# Reading a nanobody interface, mutation by mutation

A tyrosine stood out in the site studied here: it sat on a target loop next to a proline, and side chains from both CDR1 and CDR3 of the starting nanobody gathered around it. The target was a gamma-glutamylcyclotransferase family protein from Gammaproteobacteria.

Target sequence: MKNRVAVYGTLKQGLANHHYLEKARFLGKDSVTNLVLYDLGPYPGAKLATSKGIEIEIYEVDSLTLAQLDQLEGVNRQNNEQGLYYRTQLKTRLGPAWVYIYNPSVNDRTPIRQGGWPLEKI

Starting nanobody: EVQLVESGGGVVQPGGSLRLSCAASGFTISTARLYWYRQAAGIERELIASINIDGYTFYVDSVKGRFTISRDNSENTMYLQMNSLRAEDTGLYYCTAALMKYVNGRWTEGIYWGQGTLVTVSS

Predicted complex (target, then binder):
């Protein structure tokens, strides 16, 4: 069974965790307005909230790869609220895709409401 | 209490080598995602290398082939071996750990930083 996954962080091409997707089929890029990112340092977290466009990459993955991503992201499929992240469906121009949403609070972090992670530096 | 303490920085000539250490306490390093960052004067910290819990290593292009990240679980210490050093490698080097913690029935996360060790590459 094939799934679509939208990624915005370390799973993107050229970044630290992309090797989890090296056998996955890259489907394309999109910019979505229902994610906001937060820079946590080594990686970002996403919340479902209105933005001016967050860059994502979309991959087609098999069930084994999806399970490996769930493990990487600390997902608890039995109780989404108990994982570090949970995944939910996100509308994209390439169809619905899974996206990982960060459960812990980001109240002490500056939102990224446009563009992506990692941040361009001044 | 989680603490990270970097050491091994110093002054070295171009082409030289240094090994940085990051001694961890309050957690077992094999349970954390571990990172090295560096910060040159007037610039934001940049990730340069990481090692995941499963041992997978990542390097940015500017250090690939010259730097090696590793960990020694028996010493609870992460290392950065830096070879073929260049002037642009000058900066403060920080280690970072990301830990998953189970608190009040939920998985949460602690991200911890050391205070840094200075590396100066100069003639």

No experiment backs the structures or binding outcomes below; all are computed predictions. Residues are numbered sequentially along each chain, without an antibody numbering scheme. Each variant was made from the best design so far, the current lead, and compared with it.

## CDR3 around the target's Y43

The first mutation, E109N, replaced a CDR3 glutamate that hydrogen-bonded to that tyrosine, target Y43, and to target Y102, while resting against Y43 and L84. Carrying it, the nanobody was predicted to bind more weakly than the starting design, which remained the lead. Asparagine kept the contacts with Y43 and L84 but lost the bond to target Y102. The shorter side chain may have paid for burying a polar group while getting less in return.

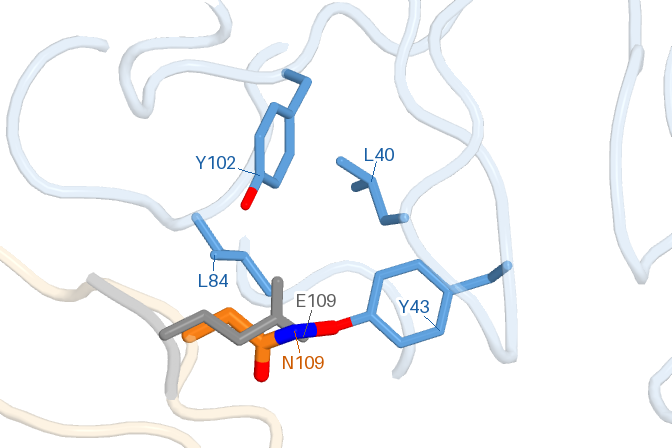
E109N, with the old side chain in gray, the new one in orange, and target L40, Y43, L84 and Y102 in blue. In every panel, a dashed line is a polar contact in that particular model; the description keeps to bonds found in a majority of the models.

L99E changed a CDR3 leucine that had no lasting contact with the target. The mutation enhanced predicted affinity and was carried forward. The glutamate also stayed out of contact, but binder W107 now lay against target L84, suggesting an indirect effect on the shape of CDR3.

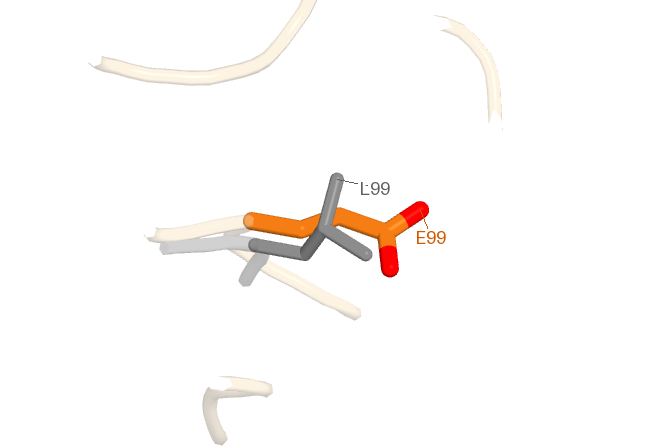
L99E, with no target residue close enough to be drawn.

## CDR2 beside the target's N17 and H19

Y56H replaced a CDR2 tyrosine that leaned on target H19. When binding was modelled, the result was parity with the current lead, so tyrosine stayed. Histidine preserved the packing and added a hydrogen bond to H19. Such a bond may do little more than replace bonds to water.

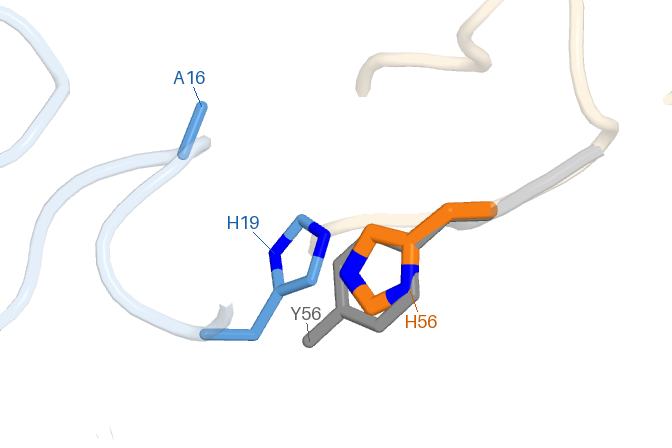
Y56H beside target A16 and H19.

N52H altered the CDR2 asparagine that hydrogen-bonded to target N17. With this mutation, the nanobody was expected to be a far weaker binder than the current lead. Histidine gave up the bond and touched target L72 instead. Its ring was perhaps too bulky for the space that the small amide had occupied.

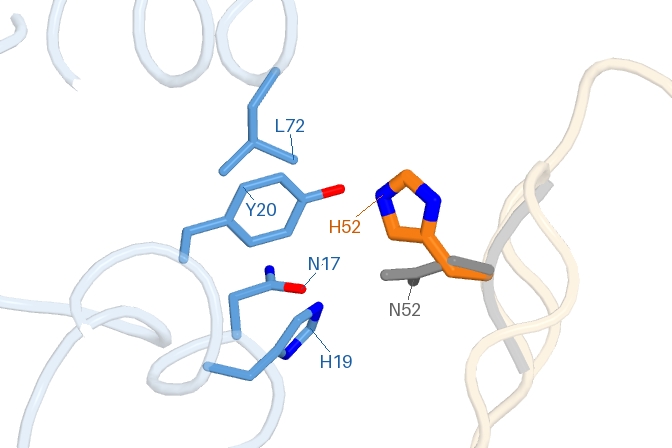
N52H among target N17, H19, Y20 and L72.

## CDR3 between the target's Y43 and L84

E109P returned to the glutamate that, in the current lead, hydrogen-bonded to target Y43 and Y102 and lay against both rings and L84. The mutation raised computed affinity and joined L99E in the lead. Proline nestled against target L84 and P104, and binder I111 gained contact with Y43. Meanwhile, binder N52 lost its bond to N17, and binder A98 eased away from Y43.

Since asparagine had hurt here, shortening the side chain could not explain the gain. Proline plausibly offered nonpolar contact and a stiffer backbone, with no polar side chain to strip of water.

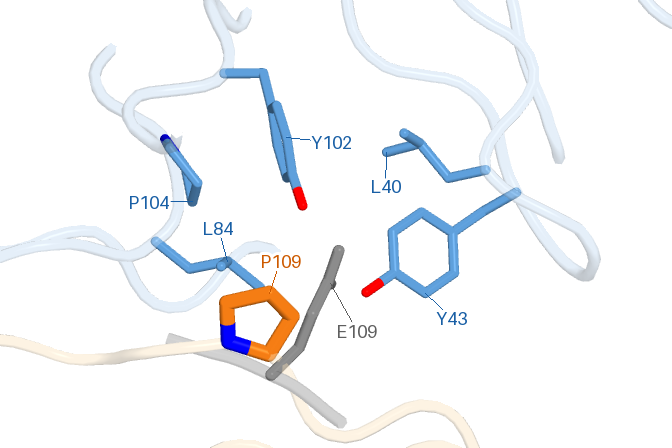
E109P with target L40, Y43, L84, Y102 and P104.

## The margins of CDR2 and CDR3

I53K placed a charge at a CDR2 position where isoleucine had no regular partner on the target. Predicted binding came out level with the current lead, and the mutation was not kept. Lysine found no partner either, which probably explained the indifference.

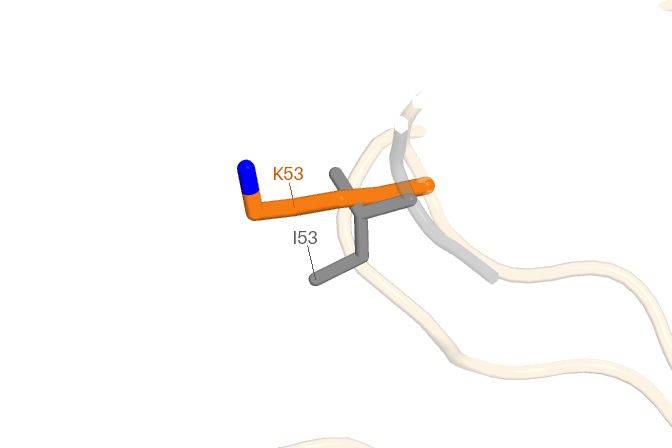
I53K, with no target residue near enough to show.

Y102T changed the binder's own Y102, a CDR3 residue that only grazed target Q82. The variant was predicted to bind about as well as the current lead, which stood. Threonine made no persistent contact, so the ring had apparently contributed little.

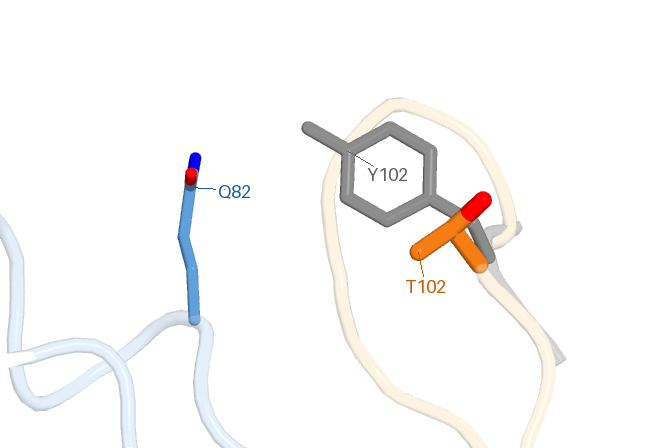
Binder mutation Y102T near target Q82.

## CDR3 across the target's G74 and P42 loops

M100P replaced a methionine that lay across target G74 and L84. The mutation reduced modelled affinity. Proline kept only L84, binder W107 lost its backbone hydrogen bond with target Q82, and binder P109 left L84 and P104. Other contacts formed, from binder R33 to the target's L72 backbone, N52 to N17 and binder Y102 to Q82, but evidently did not compensate. Proline here probably both shortened the side chain's reach and distorted CDR3.

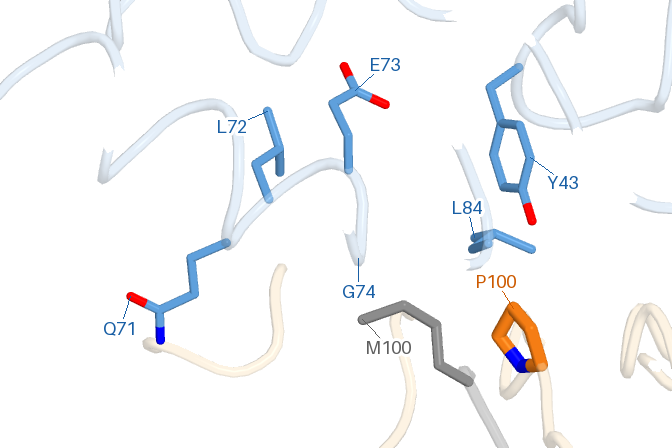
M100P with target Y43, Q71, L72, E73, G74 and L84.

A98I enlarged an alanine that just brushed target P42 and Y43. The computed result was a large loss of binding relative to the current lead. Isoleucine pressed on both residues, and binder R33 and W107 gained hydrogen bonds to the target backbone at L72 and G74, respectively. However, binder M100 came off G74 and L84, and I111 came off L40. The branched side chain may have acted as a wedge, displacing more valuable contacts.

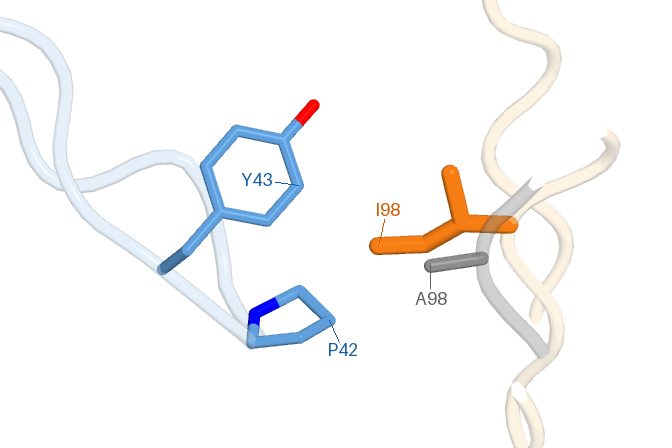
A98I facing target P42 and Y43.

I111M changed the isoleucine that covered target L40, P42 and Y43. Carrying methionine, the nanobody was predicted to bind far more weakly than the current lead. It could not be placed reliably on the target, so no contacts could explain the loss. One possibility is that this patch needed isoleucine's compact, branched shape as well as its hydrophobicity.

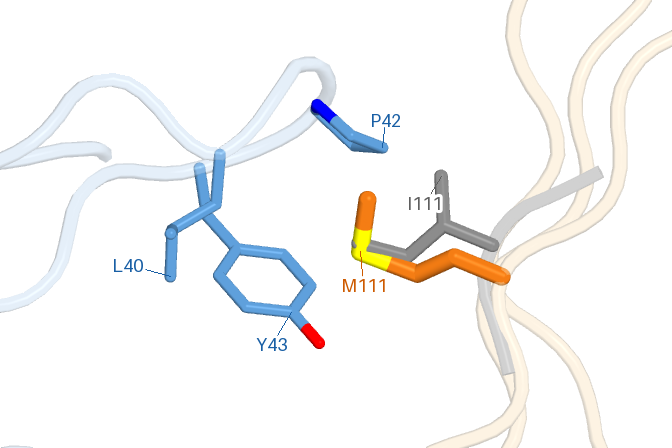
I111M with target L40, P42 and Y43.

M100L revisited the methionine spanning target G74 and L84. The mutation lowered expected affinity. Leucine held L84 but missed G74, although binder N52 regained its bond to N17. Both replacements at position 100 had lost G74, which suggested that methionine's long, flexible chain was useful for reaching it.

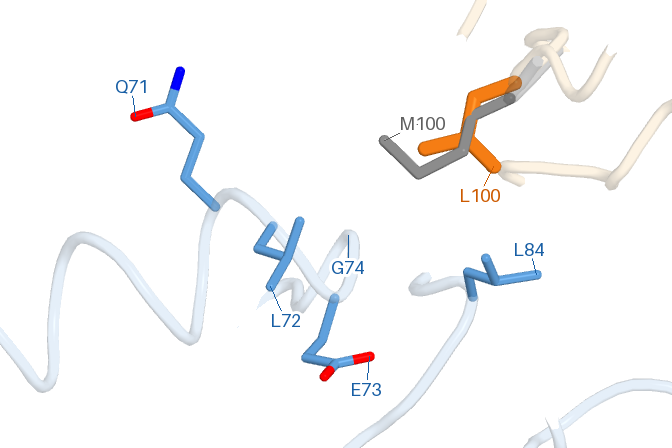
M100L with target Q71, L72, E73, G74 and L84.

## CDR2 against the target's L15 and A16

F58K replaced a CDR2 phenylalanine seated on target L15 and A16. Modelled binding fell far below that of the current lead. No trustworthy arrangement of the complex emerged, but a charged, flexible side chain would plausibly be a poor match for this nonpolar surface.

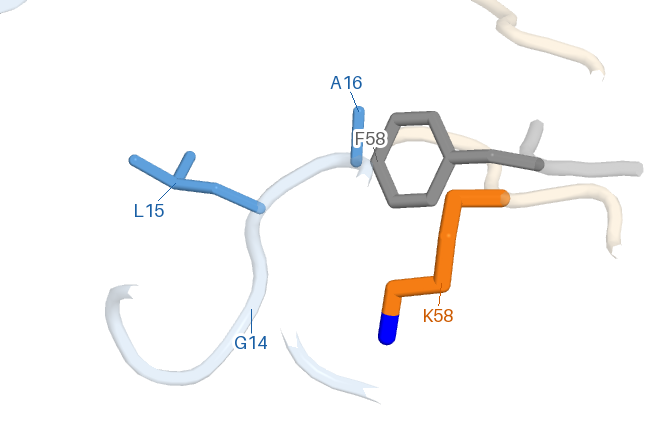
F58K beside target G14, L15 and A16.

F58Q put a neutral amide in place of the same ring on L15 and A16. This variant was also predicted to be a much weaker binder than the current lead. Glutamine hydrogen-bonded to the backbone of target G14 and still touched A16, but lost L15. Together, these variants implied that the ring's broad nonpolar face mattered more than an added hydrogen bond.

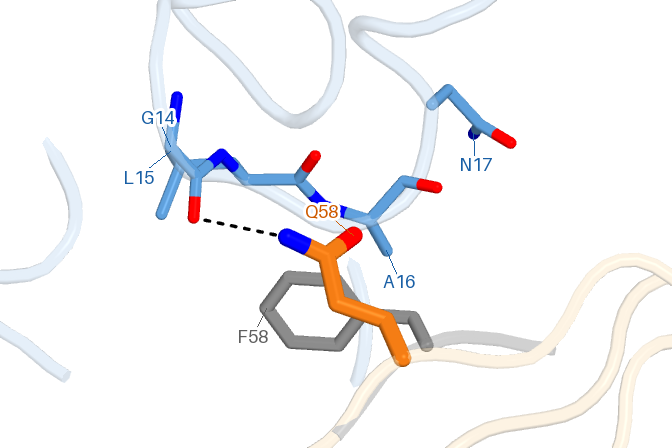
F58Q beside target G14, L15, A16 and N17.

## CDR3 along the target's Q82 to L84

Y102F removed the hydroxyl from binder Y102, which had only fleeting contact with target Q82. The mutation was neutral for predicted affinity and was not adopted. Like threonine, phenylalanine formed no stable contact, consistent with a position outside the working interface.

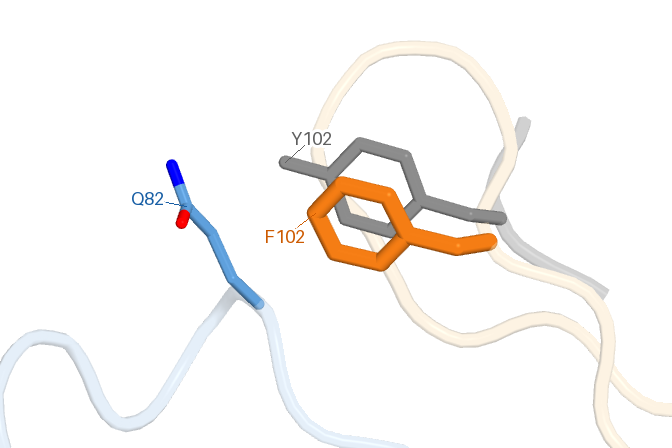
Binder mutation Y102F near target Q82.

T108Y introduced a large ring where threonine had skimmed target L84. In the computed comparison, the variant roughly matched the current lead, so threonine remained. Tyrosine touched L84 just as lightly, probably because its extra bulk pointed away from the target.

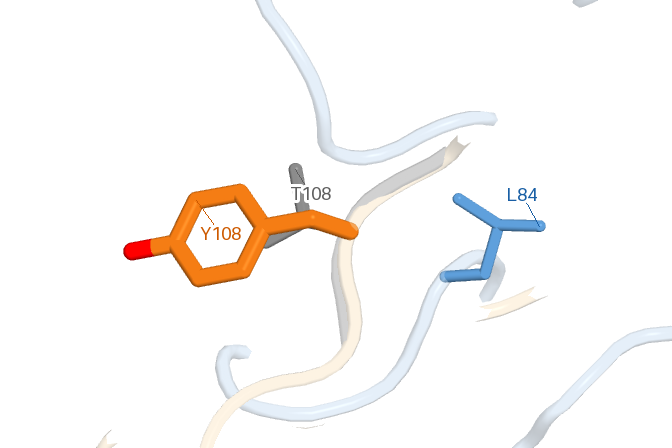
T108Y near target L84.

W107T replaced a tryptophan that rested on target G83 and L84 and shared a backbone-to-backbone hydrogen bond with Q82. Carrying threonine, the nanobody was predicted to be a stronger binder than the current lead, and the mutation was kept. All those contacts survived, so they did not explain the gain. The large ring was apparently dispensable, and beta-branched threonine may have favored the extended backbone suited to pairing with Q82.

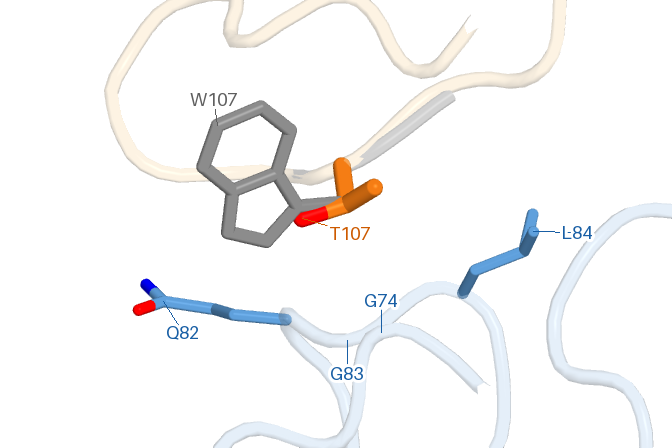
W107T with target G74, Q82, G83 and L84.

## The whole interface

The best design overall carried L99E/W107T/E109P. It was predicted to bind far better than the starting nanobody, and its interface was modelled with confidence. That model also showed a salt bridge from binder framework residue E46 to target K121, whose contribution no variant tested.

Final nanobody: EVQLVESGGGVVQPGGSLRLSCAASGFTISTARLYWYRQAAGIERELIASINIDGYTFYVDSVKGRFTISRDNSENTMYLQMNSLRAEDTGLYYCTAAEMKYVNGRTTPGIYWGQGTLVTVSS

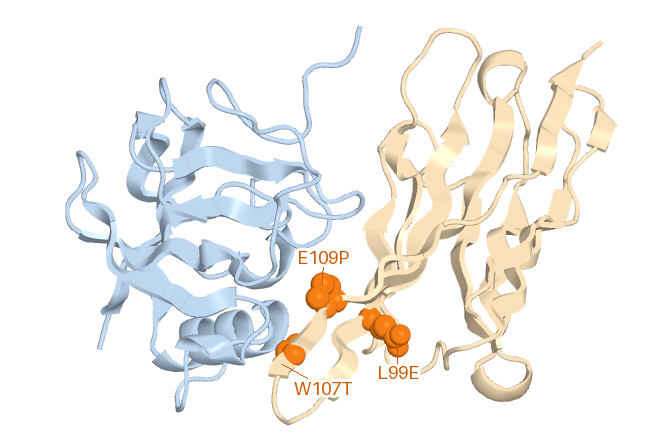
The final complex, with the target in pale blue, the binder in pale orange and the side chains that differ from the start as orange spheres.

The predictions favored a binder that met this target with well-fitted nonpolar side chains: F58 on target L15 and A16, I111 on L40, P42 and Y43, and the long M100 reaching both G74 and L84. Along CDR3, they preferred proline at 109 against target L84 and P104, threonine at 107 with its backbone bonded to Q82, and glutamate over leucine at the noncontacting position 99. The changes tried at binder positions 53, 56, 102 and 108 made little difference.

The predictions argued against added bulk at binder positions 52 and 98, polar replacements at 58, shorter side chains at 100, asparagine at 109 and methionine at 111. New hydrogen bonds did not by themselves improve predicted binding, and were a poor trade wherever the main nonpolar contacts were lost.